How does a binder get a grip on helices whose surface mixes acids and bases with a few hydrophobic side chains? Charged groups are costly to take out of water unless they find partners, while hydrocarbon favors a close-fitting cover. That was the problem posed by a site on SpoIIID, a transcriptional regulator of sporulation in Bacillota.

Here was the target: MNEVIWKRAIEIGEYIRDTHSTVREAARIFGVSKSTVHKDVTERLPKIRPQLAKLVREILDVNKAERHIRGGEATRRKYQKAT

And here was the starting binder, a nanobody of 125 residues: EVQLVESGGGLVQPGGSLTLSCAASGFIFSTAPMAWYRQAPGKKRELVAGIIGTVATKYMDSVKGRFTISRDNAKNSVYLQMNSLRAEDTAVYYCATAYEPIPTGPFEEEKLELWGQGTLVTVSS

Backbone model:
């Protein structure tokens, strides 16, 4: 039983819940790869803290959606000004 | 109101060890940063080590490998194990926290709003 990995997954999940950080930001804080963060919160966390995992997934989905909207709007604004 | 109380300071010979403790009197988010800072006479206060939760740690380069920060959320306490002490480690050591989670620059001095009174560590032959 790898208690260190499970504890890390819980603490990464709690950090994202409390700060709304991205996977990249959480990886930097915890000193692990982005793929490790993603695995911790999408595969490990649901097995031990399903409600926390659900909240974290919603936050990550919102972060991704906000980035898409901002990117699309910025491109559209730049294109309109150039033309 | 949350208070931080440091303990464990004292006089120690070079190469010796000390454990500093910091007890919080109230609620602090487990995801909030907690840190040890130190200030030597005539010098600016500097980060020694920081921790978020019990897993995410950061150390200044000069103490890496010699000092270990740990956190016990059940006891509402943070510890600094200091090994292989040197004269330049002589300082007042402060425990500090934001008591809330901080997404950017969590251990920066200006982000840590709550500070203890400090505990003196003297390393002298």
């Amino acid at each position: 039983m790898n208690e260190v990995i499970w504890k890390r997954a819980i603490e990464i999940g709690e950090y994202i819940r409390d700060t709304h950080s991205t996977v990249r930001e959480a990886a930097r804080i915890f000193g692990v790869s982005k793929s490790t963060v993603h695995k911790d919160v999408t595969e490990r966390l649901p097995k031990i803290r399903p409600q926390l995992a659900k909240l974290v997934r919603e936050i990550l989905d919102v972060n991704k959606a906000e980035r898409h909207i901002r990117g699309g709007e910025a491109t559209r604004r730049k294109y309109q000004k150039a033309t | 109101e949350v208070q931080l109380v440091e303990s464990g300071g004292g006089l120690v010979q070079p190469g010796g060890s000390l454990t500093l403790s910091c007890a919080a009197s109230g609620f602090i988010f487990s995801t909030a940063p907690m840190a040890w800072y130190r200030q030597a006479p005539g010098k600016k206060r500097e980060l020694v080590a920081g921790i978020i939760g019990t897993v995410a740690t950061k150390y200044m380069d000069s103490v890496k490998g010699r000092f270990t920060i740990s956190r016990d959320n059940a006891k509402n306490s943070v510890y600094l194990q200091m090994n292989s002490l040197r004269a330049e480690d002589t300082a007042v050591y402060y425990c500090a926290t934001a008591y809330e989670p901080i997404p950017t620059g969590p251990f920066e001095e200006e982000k840590l709003e709550l500070w203890g009174q400090g505990t003196l560590v003297t390393v002298s032959s």

Residues are numbered sequentially along each chain, without an antibody scheme. Every structure and every verdict on binding came from computation rather than measurement.

The target's helices presented basic K7 and R8, acidic E11, E14, D18 and E25, and the largely hydrophobic Y15, I29 and F30, with H20 to T22 in a loop. At the start, the binder met this surface with T31 in CDR1, with I52, T54, V55 and A56 in CDR2, and with P101 and P106 in CDR3. Each variant was made from the best design so far, which I'll call the current lead.

The complex between the target and the V55I variant was predicted to hold about as tightly as the starting one. In CDR2, valine lay against the target's K7, R8, E11 and F30. Isoleucine lost F30 but kept the rest, including a backbone hydrogen bond to E11. The extra carbon apparently bought little, and the start remained the current lead.

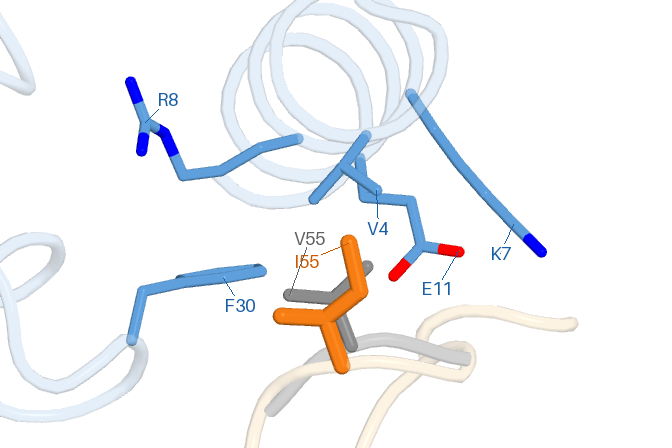
V55I is shown with the old side chain in gray, the new one in orange, and target residues V4, K7, R8, E11 and F30 in blue. Only one of the repeated predictions is pictured each time, with dashes for its possible hydrogen bonds; the text counts only contacts that most of the models share.

The binder bearing G53D fell far short of the current lead in the prediction. This CDR2 glycine had only grazed the target's E11, and with aspartate the complex could not be placed reliably. Perhaps there was little room for a side chain, and an acid beside E11 may have added repulsion.

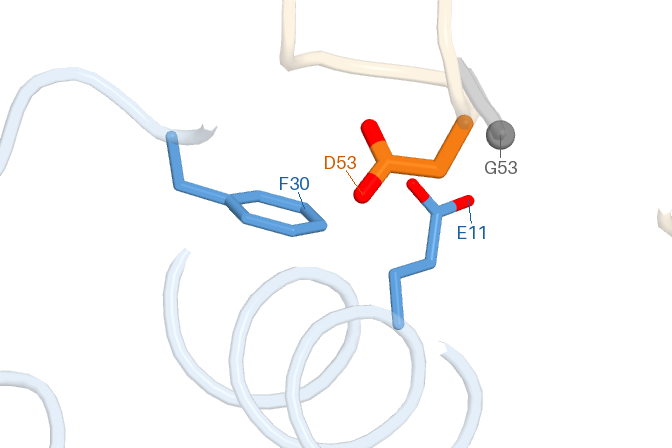
G53D is laid onto the earlier pose, beside target E11 and F30.

For the G53R and P103Y variant, the modelled interface was far worse. The binder's G53 had brushed target E11, and P103 in CDR3 had brushed target Y15 and T19. No dependable structure emerged for the replacements. Offering E11 an opposite charge did not suffice here, though either substitution could have done the damage.

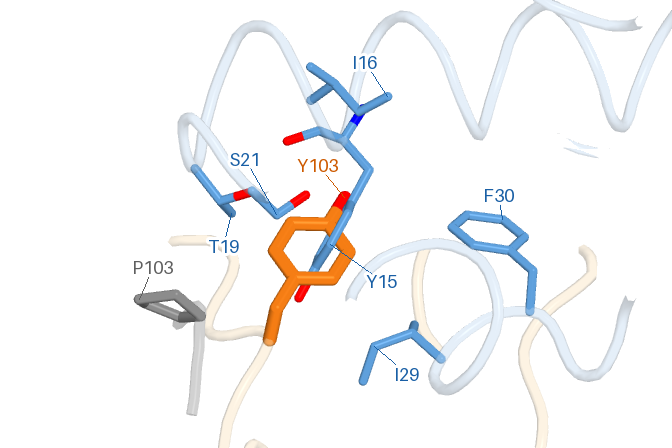
P103Y is overlaid on the earlier pose among target Y15, I16, T19, S21, I29 and F30.

Honestly, the F29S and V55I mutant looked like an improvement in predicted binding, and it became the current lead. Serine in CDR1, like the phenylalanine before it, hardly reached target D18. The binder's I55 rested on target R8 and F30 and kept its backbone bond to E11, without valine's packing on K7 and E11, while binder P103 settled against target T19. Since V55I alone had been neutral, the gain probably needed F29S, but the contacts did not make clear why.

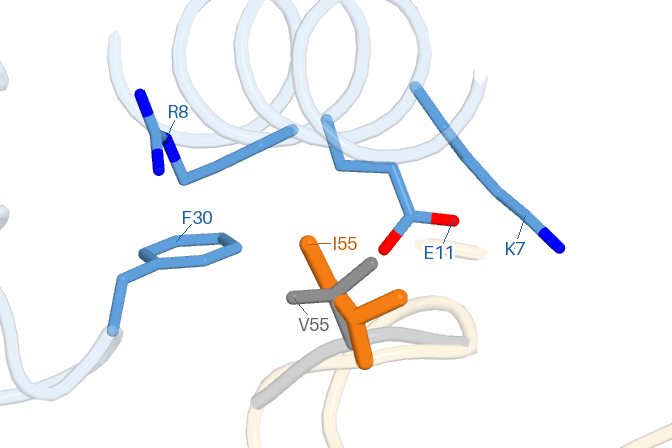
V55I is shown with target K7, R8, E11 and F30.

Under G53N and I55D, predicted affinity went down sharply, leaving no trustworthy arrangement to inspect. The binder's I55 had covered target R8 and F30, and aspartate would be a poor partner for an aromatic ring, especially with E11 nearby. The glycine next to E11 was gone too, so the blame could not be divided.

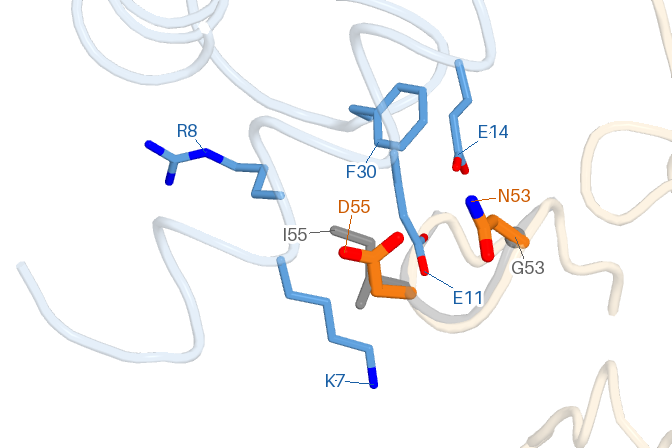
I55D and G53N are laid onto the earlier pose near target K7, R8, E11, E14 and F30.

The complex with the S30N and A56F variant was computed to be far weaker than that of the current lead. The binder's S30 had skimmed target E14, whereas its A56 had nestled against target I29 and F30. The new contacts were uncertain. A ring may have been too much for a space that suited a methyl group, although S30N was not tested separately.

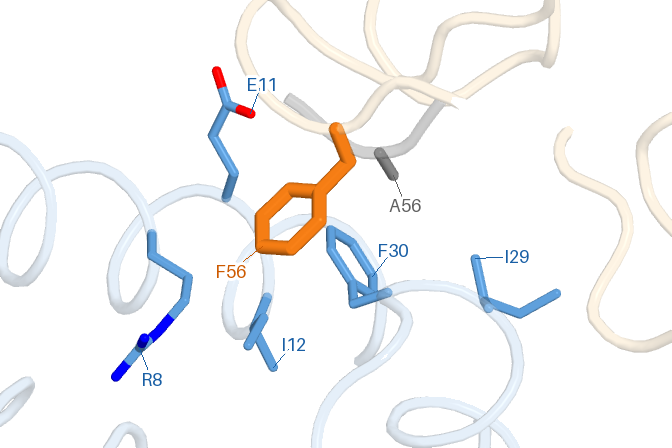
A56F is shown with target R8, E11, I12, I29 and F30.

The binder bearing T54I and A56K was predicted to underperform the current lead badly, and its position on the target was unresolved. Its T54 had hydrogen-bonded to target K7 and E11, and isoleucine lacks the hydroxyl for such side-chain bonds. Lysine, meanwhile, put a long, charged chain where alanine had met target I29 and F30. Either could have been costly.

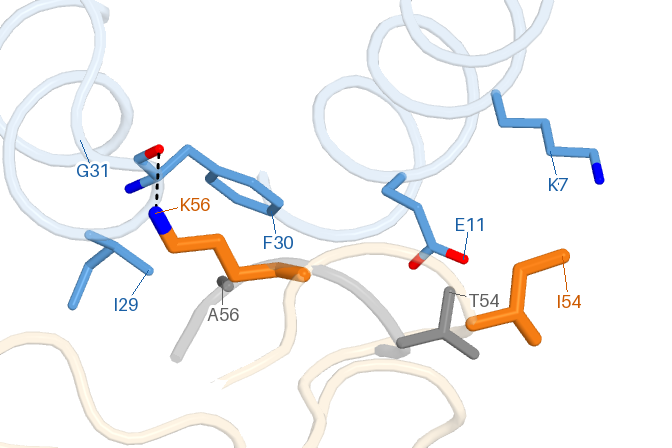
T54I and A56K appear with target K7, E11, I29, F30 and G31.

For the S29R and G105R variant, the interface was expected to bind better. Where serine had scarcely touched target D18, the binder's R29 formed a salt bridge with it. Position 105 in CDR3 made no lasting contact as either glycine or arginine. The new charge pair was the likelier explanation, though it was not isolated, and both substitutions went forward in the current lead.

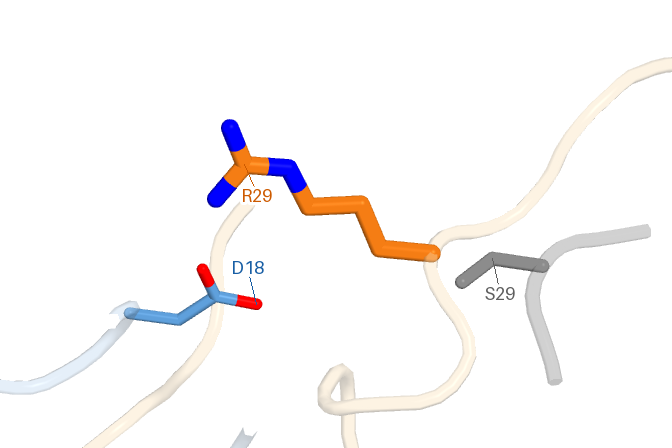
S29R is shown with target D18.

Frankly, the I55Y and A56I mutant looked like a long step backward in the calculation. The binder's I55 had lain along target K7, R8 and E11 in the current lead, with A56 against I29 and F30. Enlarging both neighbors may have overcrowded CDR2, but there was no reliable structure to confirm it.

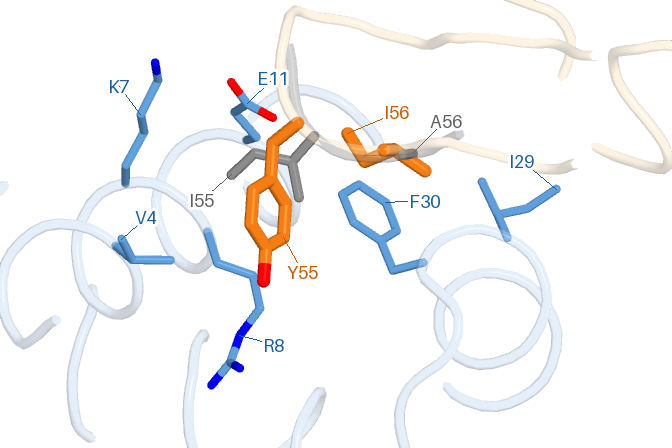
I55Y and A56I appear with target V4, K7, R8, E11, I29 and F30.

Under G53Y and P106V, computed affinity dropped steeply, and no convincing binding geometry remained. Tyrosine put a large ring at the binder's glycine beside target E11, while valine replaced a rigid CDR3 proline that had leaned on target I29. Crowding and a loosened loop were both plausible causes.

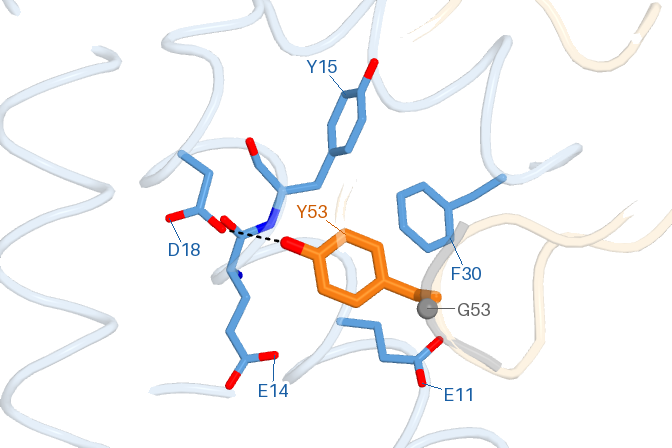
G53Y is shown with target E11, E14, Y15, D18 and F30.

The complex between the target and the G53L and A56S variant was predicted to hold less tightly than the current lead's. Leucine went beyond glycine's glancing contact to pack against target E11, E14 and Y15. Serine kept alanine's contacts with target I29 and F30 and added a hydrogen bond to the I29 backbone. Elsewhere, though, binder P101 came away from target D18. So a side chain could fit at position 53, but perhaps only at a cost to the rest of the interface. New contacts did not guarantee a better design.

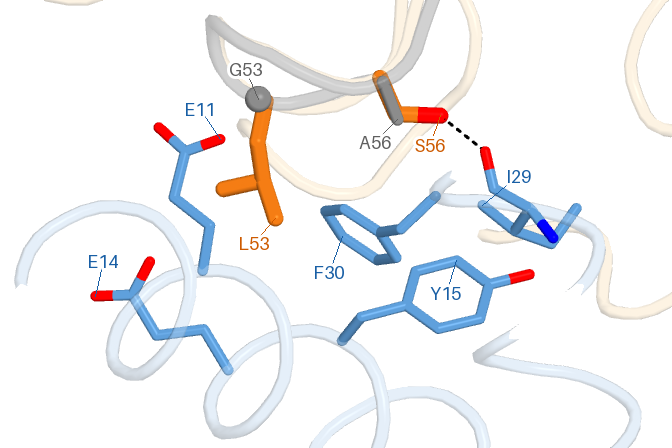
A56S and G53L appear with target E11, E14, Y15, I29 and F30.

The binder bearing A56N and R105G trailed the current lead by a wide predicted margin and could not be positioned with confidence. Its R105 had had no steady partner, and glycine had served there in earlier leads. Suspicion therefore fell on the larger, polar asparagine facing target I29 and F30, though the arginine could have mattered indirectly.

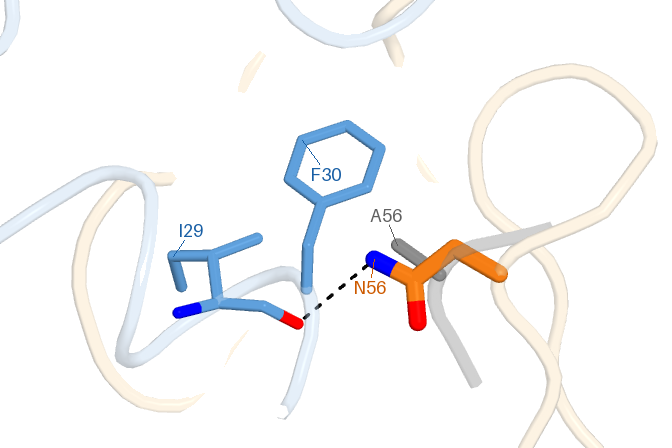
A56N is shown with target I29 and F30.

For the T31H variant, the computed interface was much poorer. This CDR1 threonine had packed against target E14 and D18 and hydrogen-bonded to D18, and histidine gave no credible complex. Here a single substitution was responsible. Presumably the bulkier ring could not reproduce the fit of a small hydroxyl-bearing side chain against those acids.

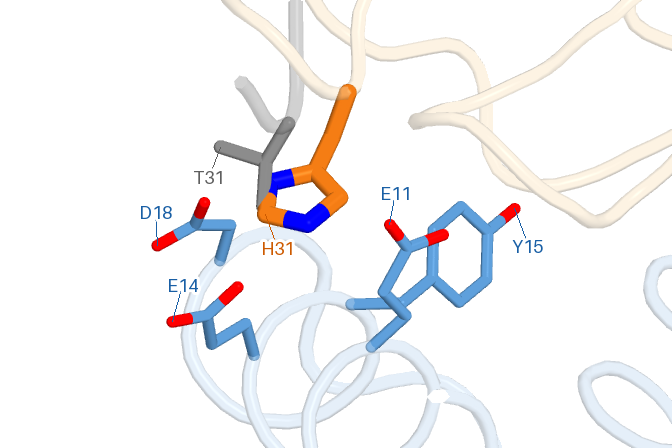
T31H is shown with target E11, E14, Y15 and D18.

Honestly, the P101N and P103I mutant looked like a step backward in predicted binding. Binder position 101 traded target D18 for T19, and position 103 gave up a backbone hydrogen bond to target Y15 for packing on T19, S21 and E25. The binder's T31 and I52 picked up target Y15 and I29, respectively, but its R29 lost the salt bridge to D18. The added packing apparently did not repay the lost polar interactions.

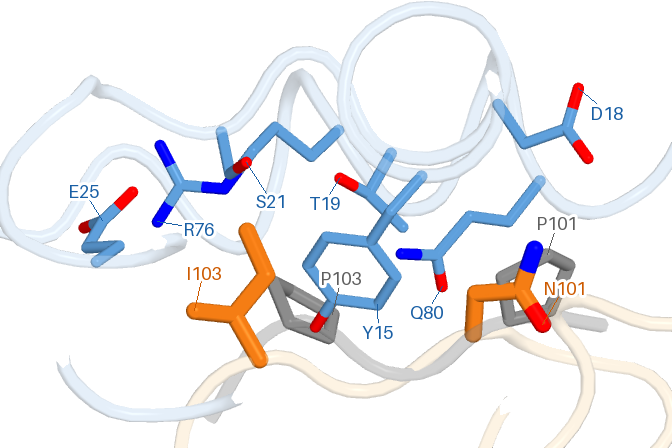
P103I and P101N appear near target Y15, D18, T19, S21 and E25, with the old binder laid onto the new pose.

Under A56L and I102N, expected affinity went down a long way. Leucine kept alanine's contact with target F30 but lost I29, while asparagine preserved position 102's backbone bond to target Y15. Nearby, binder P103 gained target S21 but lost its own bond to Y15, and P101 left target D18. Either substitution might have shifted how CDR3 sat.

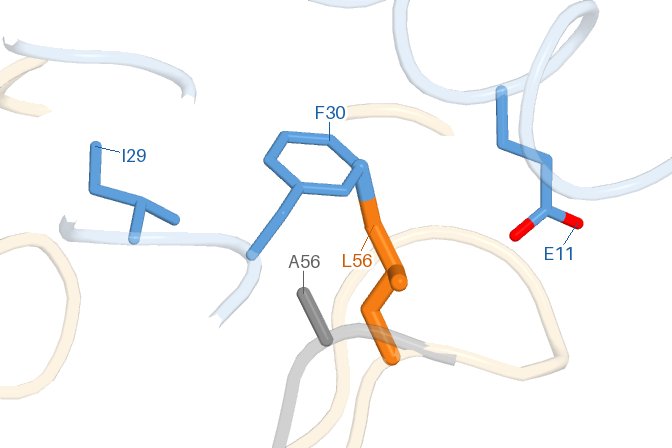
A56L is shown with target E11, I29 and F30.

The complex with the T31H and A56E variant was modelled as far weaker than the current lead's, with no settled geometry. Histidine again displaced the threonine that had bonded to target D18, a change that had been enough by itself. Glutamate seemed ill suited to alanine's place against target I29 and F30, but its share could not be judged.

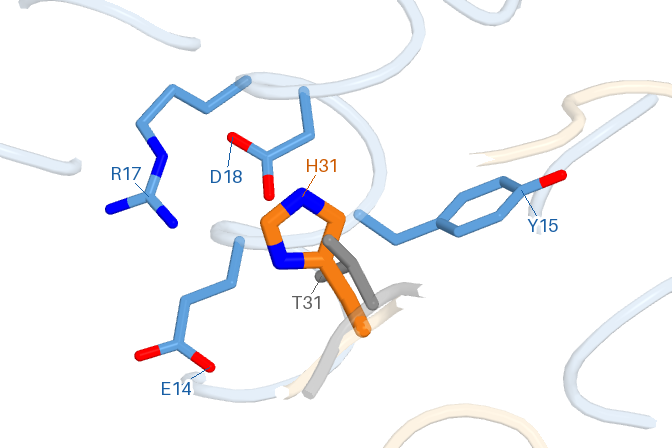
T31H is overlaid on the earlier pose beside target E14, Y15, R17 and D18.

The binder bearing P103R outperformed the current lead in the prediction and took its place. Arginine kept proline's backbone hydrogen bond to target Y15, added a hydrogen bond to the H20 backbone, lay along S21 and E25, and formed a salt bridge with E25. Isoleucine had reached this same patch with only hydrocarbon to offer. A long side chain with a positive, hydrogen-donating tip probably suited it better.

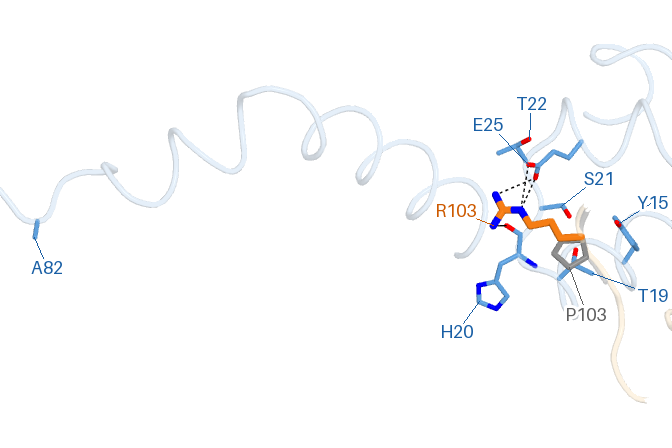
P103R is shown with target Y15, T19, H20, S21, T22 and E25.

That variant was the best overall, with a confidently modelled interface and far better predicted binding than the start. It differed from the start by F29R, V55I, P103R and G105R.

Its sequence was: EVQLVESGGGLVQPGGSLTLSCAASGFIRSTAPMAWYRQAPGKKRELVAGIIGTIATKYMDSVKGRFTISRDNAKNSVYLQMNSLRAEDTAVYYCATAYEPIRTRPFEEEKLELWGQGTLVTVSS

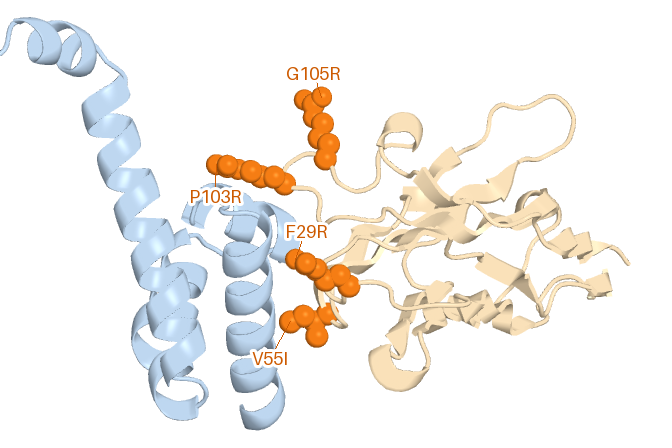
The whole final complex shows the target in pale blue and the binder in pale orange, with side chains that differ from the start as orange spheres.

So what did this target want from a binder? The predictions favored arginines within reach of its acids, with binder position 29 paired to target D18 and position 103 to E25. They favored keeping threonine at 31, against target E14 and D18, and the best design also used threonine at 54 to bond to K7 and E11. Modest hydrophobic side chains supplied the packing: binder I52 on target Y15, valine or isoleucine at 55 along R8, E11 and F30, and alanine at 56 on I29 and F30. In CDR3, P101 and P106 rested on target D18 and I29, while the backbone at 102 and 103 held Y15.

The predictions argued against histidine at binder position 31, against replacing G53, and against anything larger than alanine at 56, although that position was only ever changed alongside another. Above all, they favored keeping the close-fitting positions small and putting long, charged side chains where an opposite charge was there to meet them.